# Designing a minibinder against sporulation protein YqfC

The target was sporulation protein YqfC from Clostridia.

Target sequence: MEEKGERLKLSFGNMLEIPREILMDLPKITLIGDQQFIMENHRGIIEFTGNKVRIAAASGEVEVRGNGLVIRSIFSEEIVLEGKIGSVSFVG

Starting binder sequence: SRLERLEAEHLAANRTLVALQREQFELDARYEPGDEEIERQRDEVQARKDATVARLQELFALLEEERAALGMTPEEADERYQRLFEADQAAQ

The predicted pose of the binder on its target:
Amino acid sequence: MEEKGERLKLSFGNMLEIPREILMDLPKITLIGDQQFIMENHRGIIEFTGNKVRIAAASGEVEVRGNGLVIRSIFSEEIVLEGKIGSVSFVG
Amino acid sequence: SRLERLEAEHLAANRTLVALQREQFELDARYEPGDEEIERQRDEVQARKDATVARLQELFALLEEERAALGMTPEEADERYQRLFEADQAAQ
């Protein structure tokens, strides 16, 4: 299926065939309500407390504030936080 | 004091996490599929990251108990810790 899409690249819009995450070092952030935060393409945690987590990204920092924040997992591929999320800010 | 000791331990654990993340990224940059030595080193660093995260979360719970015992408001605790964190970063 996707190979057919590439063979149809006669369409000028096919420049979008490359996933956005691969083109840019942009963080991909997923929020499950106000209870779970998932970040891919991170450059590591800068600071962790139970009410604030600062995470490095290509263009700056992502700051998560809340209550009872815990790191559920921290891998090269993604960081997962759980807790009561109050805000997510891009700082940089 | 007990507050100061817990704060120092939490700051030290945060530095350890940052150092381990740097080590992980360096191993990831050198990694090629099938390199069993690098794979083993990545697993070791991941285990140390997981243990450090568990320690950080334990220390935070102890800090919350001590802060409550001292009658600190959440705002006072956040401001105090942020000042200590910034001083610690400047000393590194």
């Amino acid at each position: 299926m996707e190979e057919k899409g590439e063979r149809l690249k006669l369409s000028f819009g096919n420049m979008l065939e490359i996933p956005r995450e691969i083109l840019m070092d942009l963080p991909k952030i997923t929020l499950i309500g106000d209870q779970q935060f998932i970040m891919e393409n991170h450059r590591g945690i800068i600071e962790f407390t139970g009410n604030k987590v600062r995470i490095a990204a290509a263009s700056g920092e992502v700051e998560v504030r809340g209550n009872g924040l815990v790191i559920r997992s921290i891998f090269s591929e993604e960081i997962v936080l759980e807790g009561k999320i109050g805000s997510v800010s891009f700082v940089g | 004091s007990r507050l100061e000791r817990l704060e120092a331990e939490h700051l030290a654990a945060n530095r350890t996490l940052v150092a381990l993340q740097r080590e992980q990224f360096e191993l990831d940059a050198r990694y090629e599929p099938g390199d069993e030595e690098i794979e083993r080193q990545r697993d070791e660093v991941q285990a140390r990251k997981d243990a450090t995260v568990a320690r950080l979360q334990e220390l935070f719970a102890l800090l919350e108990e001590e802060r409550a015992a001292l009658g600190m408001t959440p705002e006072e605790a956040d401001e105090r810790y942020q000042r200590l964190f910034e001083a610690d970063q400047a000393a590194q």

Every structure and effect reported here rests on a computer prediction, not a measurement.

## 1. Asn14→Lys

With Asn14→Lys, the binder was predicted to bind worse than the starting design, which remained the incumbent. Asn14, on the binder's first helix, had hydrogen-bonded to the backbone of target Ile46 and Phe48. Lysine made neither bond and only grazed Ile46. A short amide can both donate and accept hydrogen bonds along an exposed strand, whereas a long, flexible lysine can only donate, which probably made it a poorer partner.

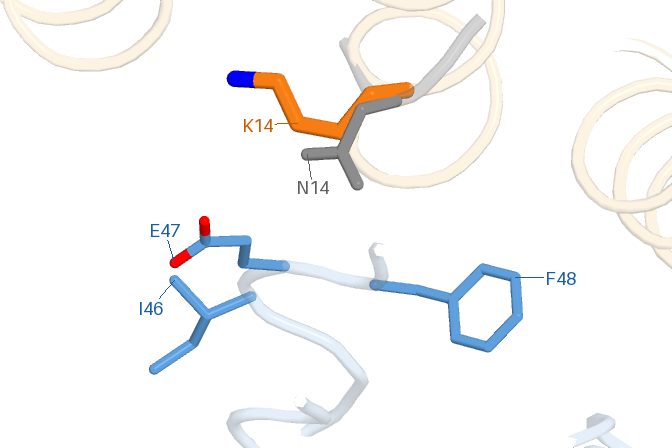
Asn14→Lys beside target Ile46, Glu47 and Phe48, with the old side chain in gray, the new one in orange and the target's residues in blue. Only one of the repeated predictions is pictured each time, with dashes for its possible hydrogen bonds; only those that persist from model to model count as bonds in the text.

## 2. Tyr81→His

Against the incumbent, Tyr81→His gave stronger predicted binding. On the binder's third helix, Tyr81 had rested against target Thr49. Histidine kept that contact and added a hydrogen bond to target Glu47, although binder Leu56 eased away from target Phe48. The smaller ring apparently placed a donor within reach of the carboxylate while still covering the threonine. This candidate became the incumbent.

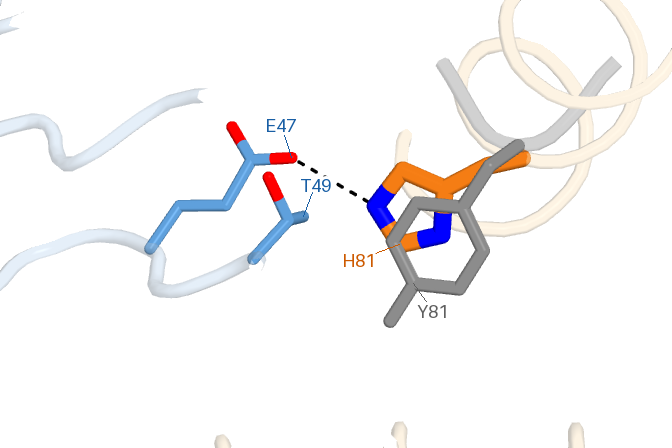
Tyr81→His with target Glu47 and Thr49.

## 3. Val18→Tyr and Gln57→Met

Introducing Val18→Tyr and Gln57→Met sharply lowered predicted binding, and neither swap was kept. On the first helix, tyrosine packed against target Ile46, which valine had scarcely reached. On the second, methionine retained Gln57's packing against target Phe48 and Val70 but lost its contact with Ile71, including a backbone hydrogen bond. The binder shifted, and its Asn14 lost the bond to target Ile46. Methionine cannot stand in for an amide's hydrogen bonding, a plausible cause, though this candidate did not separate the two swaps.

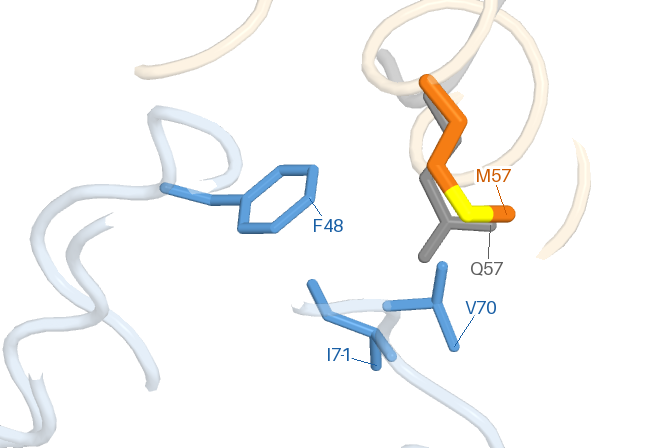
Gln57→Met with target Phe48, Val70 and Ile71.

## 4. Gln46→Trp

As for Gln46→Trp, the binder ended up binding worse in the prediction, so the incumbent stayed. Gln46, on the second helix, had packed against target Phe75 and hydrogen-bonded to the backbone of target Ile74. Tryptophan preserved only the packing. Even with binder Leu56 back against target Phe48, the extra nonpolar surface did not seem to repay the missing bond.

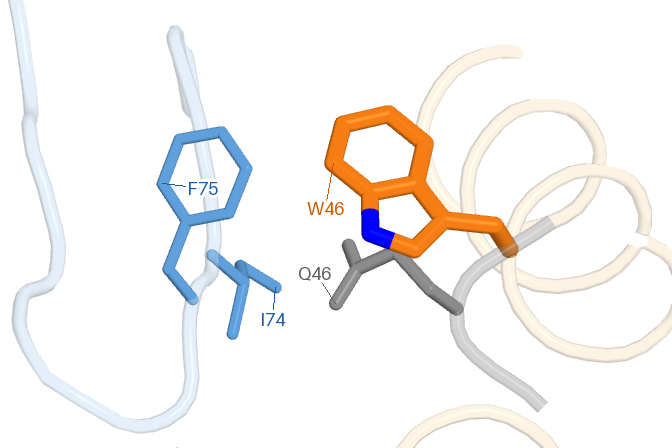
Gln46→Trp with target Ile74 and Phe75.

## 5. Asp28→Ala and Gln46→Arg

Next to the incumbent, the candidate with Asp28→Ala and Gln46→Arg was predicted to be weaker, and it was dropped. Alanine, on the first helix, could not make Asp28's hydrogen bond to target Ser76, and Arg46 found no lasting partner. Binder Lys49 took over bonding to the backbone of target Ile74, but binder Gln57 lost its bond to target Ile71. Both swaps removed a polar contact, so either could have contributed.

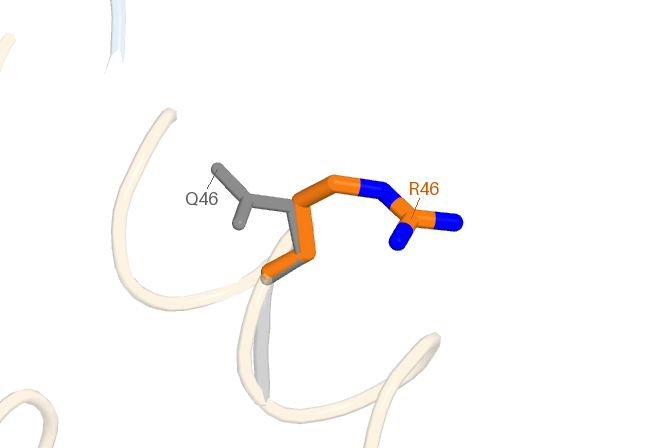
Gln46→Arg, with the old binder laid onto the new pose and no target residue near enough to be drawn.

## 6. Phe85→Leu

Introducing Phe85→Leu reduced the modelled binding, and phenylalanine was retained. At this position on the third helix, both side chains lay against target Glu47, so the contacts did not explain the loss. A broad, flat ring may simply cover the glutamate's carbon chain better than a branched leucine does.

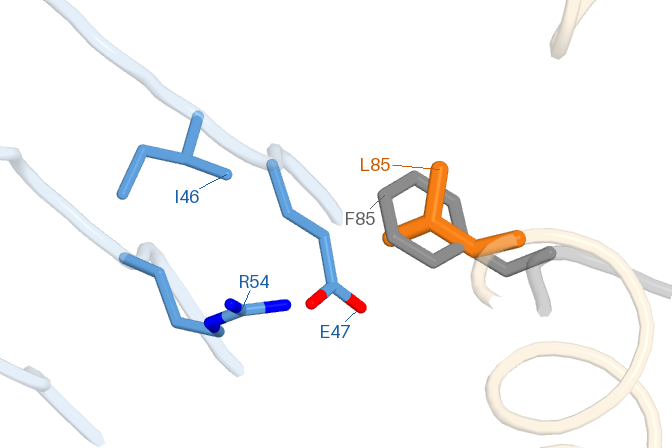
Phe85→Leu with target Ile46, Glu47 and Arg54.

## 7. Gln21→Gly

With Gln21→Gly, the binder was expected to bind far worse, and the incumbent stood. From the first helix, Gln21 had packed against target Gly44 and Ile45 and hydrogen-bonded to the Ile45 backbone. Glycine offered no side chain to do either, and nearby binder Phe25 also lost target Gly44. The glutamine seemed to anchor this target loop, although glycine's tendency to destabilize helices may have added to the cost.

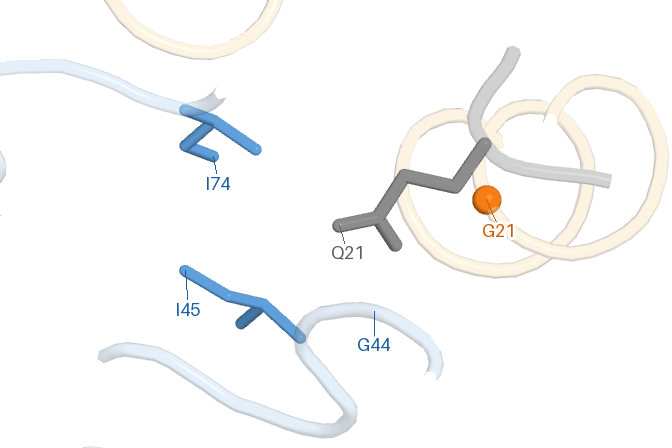
Gln21→Gly with target Gly44, Ile45 and Ile74.

## 8. Leu17→Tyr

Compared with the incumbent, Leu17→Tyr was far weaker in predicted binding and was discarded. Leu17, on the first helix, had nestled against target Ile45 and Ile74. With tyrosine, the binder could not be placed reliably, so its new contacts were unknown. A long, rigid ring with a polar tip was probably too much for a space that suited leucine.

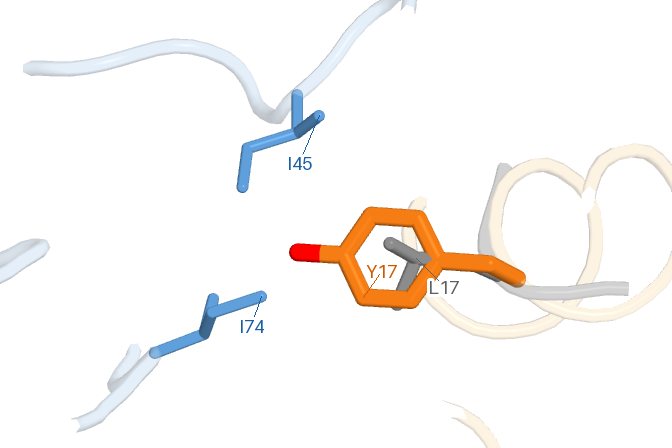
Leu17→Tyr laid onto the earlier design's pose, with target Ile45 and Ile74.

## 9. Gln46→Val and Gln57→Ile

Introducing Gln46→Val and Gln57→Ile greatly lowered computed binding, leaving the incumbent in place. Val46 made no persistent contact, and Ile57 touched only target Phe48. The glutamines' hydrogen bonds to the backbone of target Ile74 and Ile71 both vanished, and the binder shifted. These short, branched side chains lack glutamine's reach and polar end, which probably loosened the second helix's hold. Their individual shares of the loss were unresolved.

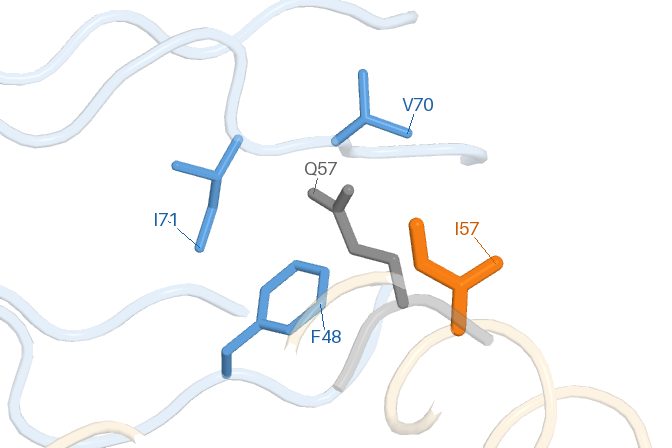
Gln57→Ile with target Phe48, Val70 and Ile71.

## 10. Phe25→His and Leu56→Val

As for Phe25→His with Leu56→Val, the binder ended up with much worse predicted binding, and both swaps were dropped. Phe25 had covered target Arg43 and Gly44, but the smaller, more polar histidine made no stable contact. On the second helix, Val56 packed against target Phe48, which leucine had only brushed in the incumbent. Binder Asn14, meanwhile, lost its bond to the Phe48 backbone. Either the uncovered loop or the missing bond could have mattered, and neither swap could be blamed alone.

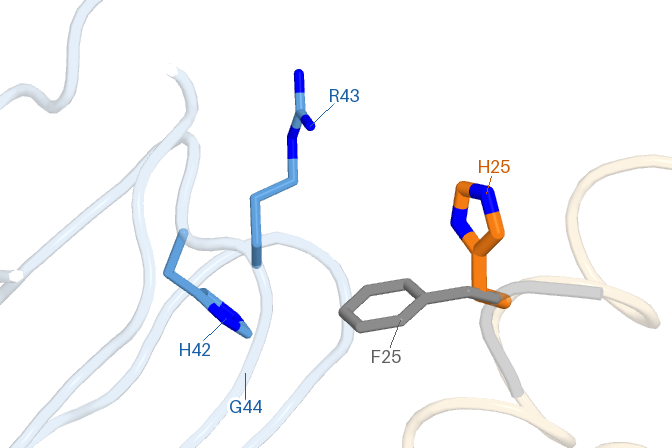
Phe25→His with target His42, Arg43 and Gly44.

## 11. His81→Arg

Against the incumbent, His81→Arg came out far weaker in the prediction and was not kept. Histidine had bonded to target Glu47 and packed against target Thr49, whereas the arginine candidate had no trustworthy placement. Arginine might seem a natural partner for glutamate, but charge alone was evidently insufficient. Since tyrosine and histidine had both been accommodated, a ring against Thr49 may have been the important feature.

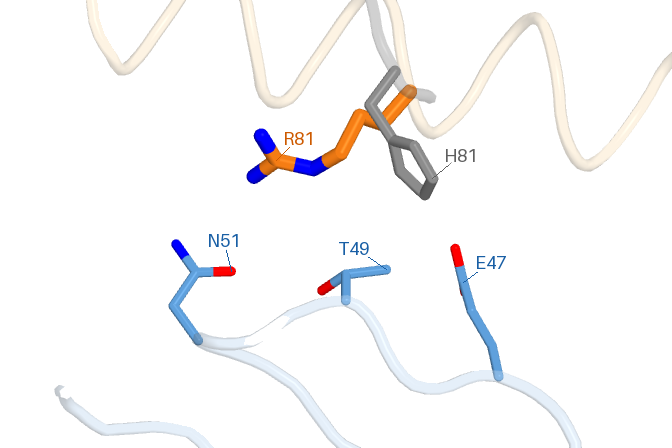
His81→Arg with target Glu47, Thr49 and Asn51.

## 12. His81→Lys and Phe85→Asn

Introducing His81→Lys and Phe85→Asn cut predicted binding severely, and the incumbent remained. The swaps removed both third-helix rings that had met target Glu47, and no dependable binding arrangement emerged. The result agreed with the earlier single swaps that replaced a ring at either position, though it could not show which loss weighed more.

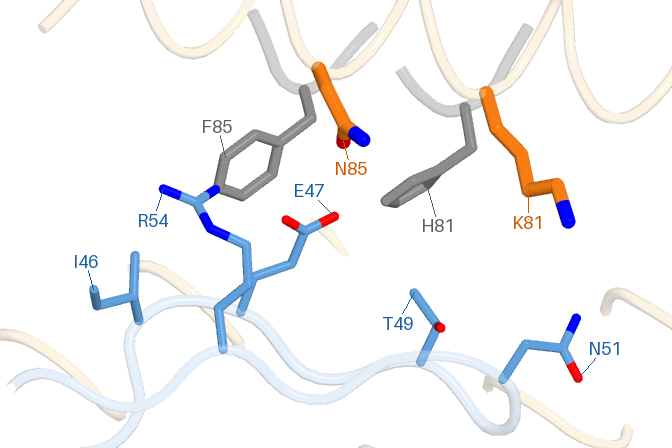
His81→Lys and Phe85→Asn laid onto the earlier design's pose, with target Glu47, Thr49 and Arg54 among the residues drawn.

## 13. Val18→Tyr and Phe60→Asn

With Val18→Tyr and Phe60→Asn, the binder was predicted to bind far better, and this candidate became the incumbent. Tyr18 again packed against target Ile46. On the second helix, Phe60 had touched target Thr49 and Gly50, while asparagine touched only Thr49. Binder Leu56 settled against target Phe48, although binder Asn14 lost its bond to target Ile46, binder Leu17 left target Ile45, and binder Gln82 released target Lys52.

The contacts alone did not account for so large a gain. Tyrosine may have supplied useful surface while the smaller asparagine let the helix sit more comfortably, but neither swap was tested alone. Tyr18's presence here did suggest that Gln57→Met had been the liability in candidate 3.

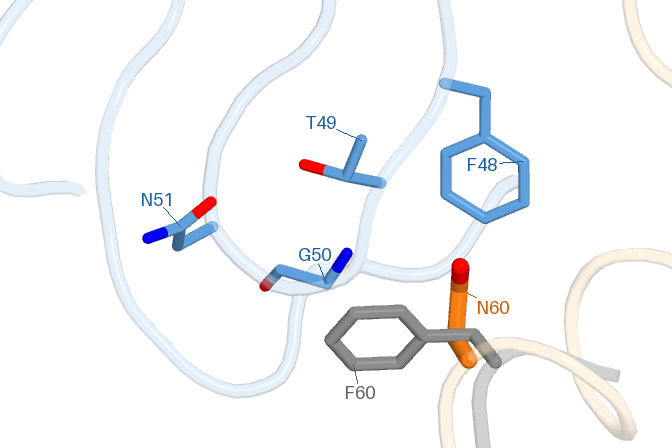
Phe60→Asn with target Phe48, Thr49, Gly50 and Asn51.

## 14. Gln21→Phe and Asp78→Arg

Relative to the new incumbent, Gln21→Phe with Asp78→Arg gave far weaker modelled binding, and both were rejected. Gln21 had packed against target Gly44, Ile45 and Ile74 and bonded to the Ile45 backbone. Asp78, on the third helix, had hydrogen-bonded to target Asn51. Neither replacement held a contact, and the binder adopted a different pose. Phenylalanine's inability to make the backbone bond echoed the glycine result, but the charge reversal at 78 could also have contributed.

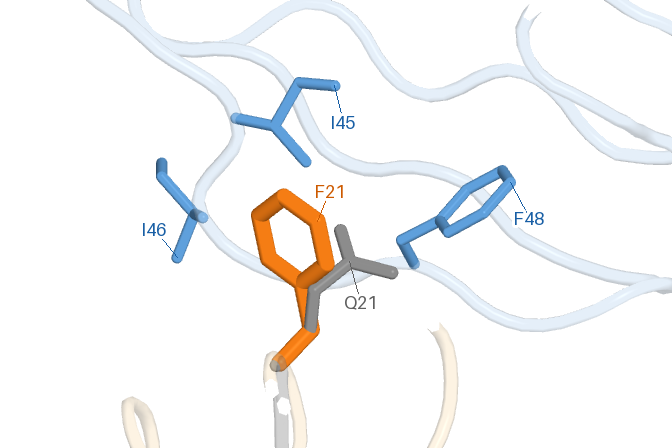
Gln21→Phe, with the old binder laid onto the new pose, near target Ile45, Ile46 and Phe48.

## 15. Phe25→Lys and Asp28→Glu

Introducing Phe25→Lys and Asp28→Glu left predicted binding about the same, so the incumbent was unchanged. Lysine traded Phe25's packing on target His42, Arg43 and Gly44 for a salt bridge to target Glu77. Glu28 kept the hydrogen bond to target Ser76 but brought its negative charge close to Glu77. Binder Gln21 left target Ile45 and Ile74 for His42, while binder Leu17 and Tyr18 picked up target Ile45 and Gly44, respectively. Gains and losses apparently balanced, suggesting that position 25 could do without a ring when it found another partner.

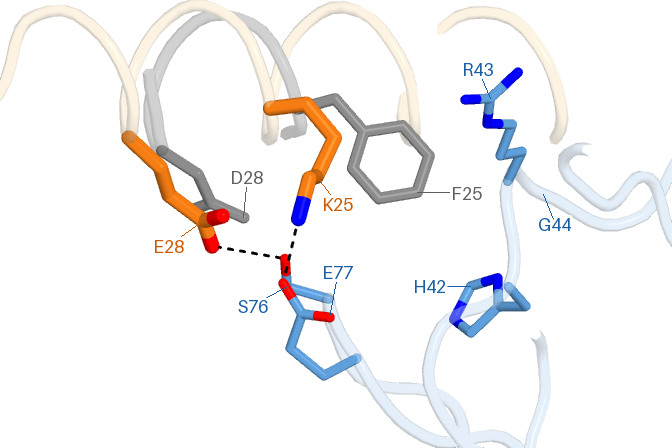
Phe25→Lys and Asp28→Glu with target His42, Arg43, Gly44, Ser76 and Glu77.

## 16. Asn14→Tyr and Leu56→Ile

As for Asn14→Tyr with Leu56→Ile, the binder ended up far worse in computed binding, and the swaps were discarded. Tyr14 kept a hydrogen bond to the backbone of target Phe48 and added packing against Glu47 and Phe48. Ile56 touched Phe48, as leucine had. New contacts formed elsewhere, but binder His10 lost its bond to the Phe48 backbone, binder Leu17 left target Ile74, and binder Gln21 stopped packing on target Ile45. The bulky tyrosine may have unsettled the first helix, though an effect of isoleucine's different branching could not be excluded.

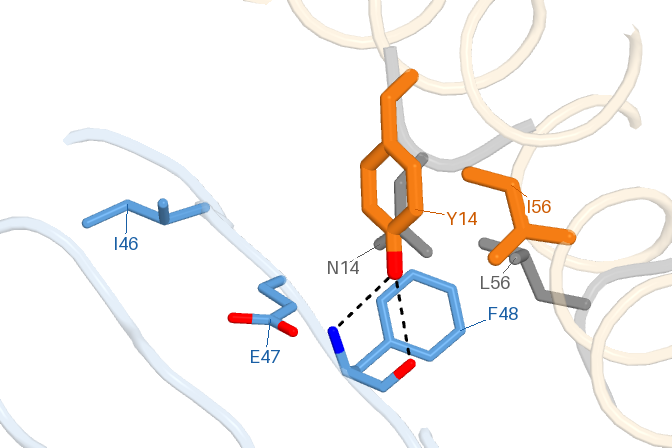
Asn14→Tyr and Leu56→Ile with target Ile46, Glu47 and Phe48.

## 17. Gln21→Tyr and Asn60→Gln

Set against the incumbent, Gln21→Tyr with Asn60→Gln was predicted to be much weaker and was dropped. No reliable pose was found, so the fate of the old contacts at target Ile45 and Thr49 could not be read. A ring at binder position 21 had again accompanied a large loss, perhaps through crowding, but the longer amide at 60 may have shared responsibility.

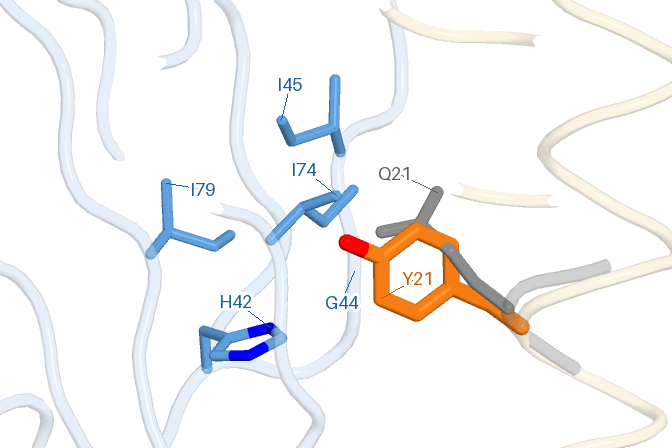
Gln21→Tyr laid onto the earlier design's pose, with target Gly44, Ile45 and Ile74 among the residues drawn.

## 18. Asn60→Met

Introducing Asn60→Met lowered the expected binding by a wide margin, and asparagine stayed. Methionine kept the contact with target Thr49 and added one with Phe48. Farther away, binder Leu17 and Gln82 regained target Ile45 and Lys52, while binder Gln24 and Phe25 lost target Ser76 and Gly44. These exchanges gave no clear explanation. Together with the phenylalanine and glutamine candidates, however, this single swap suggested that position 60 suited a short polar side chain.

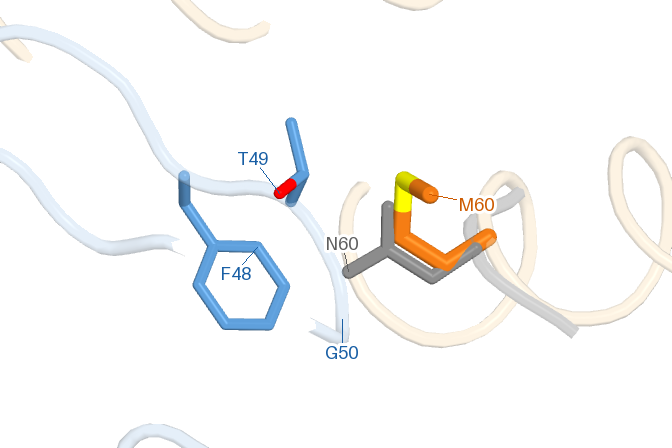
Asn60→Met with target Phe48, Thr49 and Gly50.

## The final design

Candidate 13 was the best overall, carrying Val18→Tyr, Phe60→Asn and Tyr81→His. Its predicted binding was far better than that of the starting design, and its interface was modelled with confidence.

Final binder sequence: SRLERLEAEHLAANRTLYALQREQFELDARYEPGDEEIERQRDEVQARKDATVARLQELNALLEEERAALGMTPEEADERHQRLFEADQAAQ

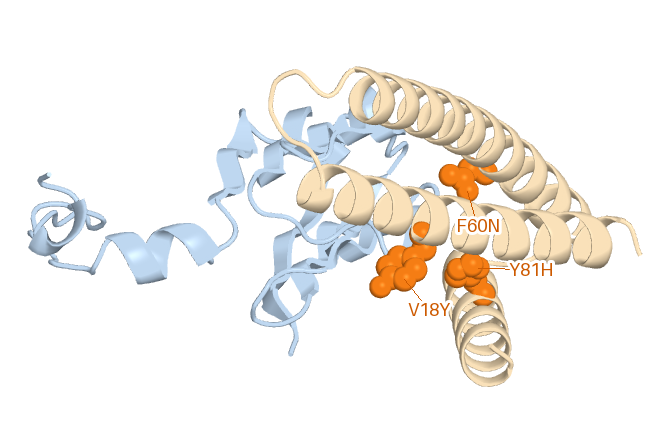
The whole final complex, with the target in pale blue, the binder in pale orange and the side chains that differ from the start as orange spheres.

## What the predictions favored

Above all, the predictions favored amides that met the target's exposed backbone: binder Asn14 at target Phe48, Gln21 at Ile45, Gln46 at Ile74 and Gln57 at Ile71. Every candidate that replaced one of these fared worse, although Gln57 was only changed alongside other swaps.

Around those bonds, they favored well-fitted packing, with binder Leu17 against target Ile74 and Leu56 against target Phe48. Binder Tyr18 on target Ile46 and a small, polar Asn60 beside target Thr49 were favored as a pair. On the third helix, rings were preferred, with His81 bridging target Glu47 and Thr49 and Phe85 covering Glu47. Binder positions 25 and 28 allowed more freedom, as phenylalanine with aspartate and lysine with glutamate did about equally well, each pair keeping a hydrogen bond to target Ser76.

The predictions argued against large rings at binder positions 14, 17, 21 and 46, long positive side chains at 81, and longer or bulkier residues at 60. On this target, they gave little reward for extra contact that came at the expense of fit or of a backbone hydrogen bond.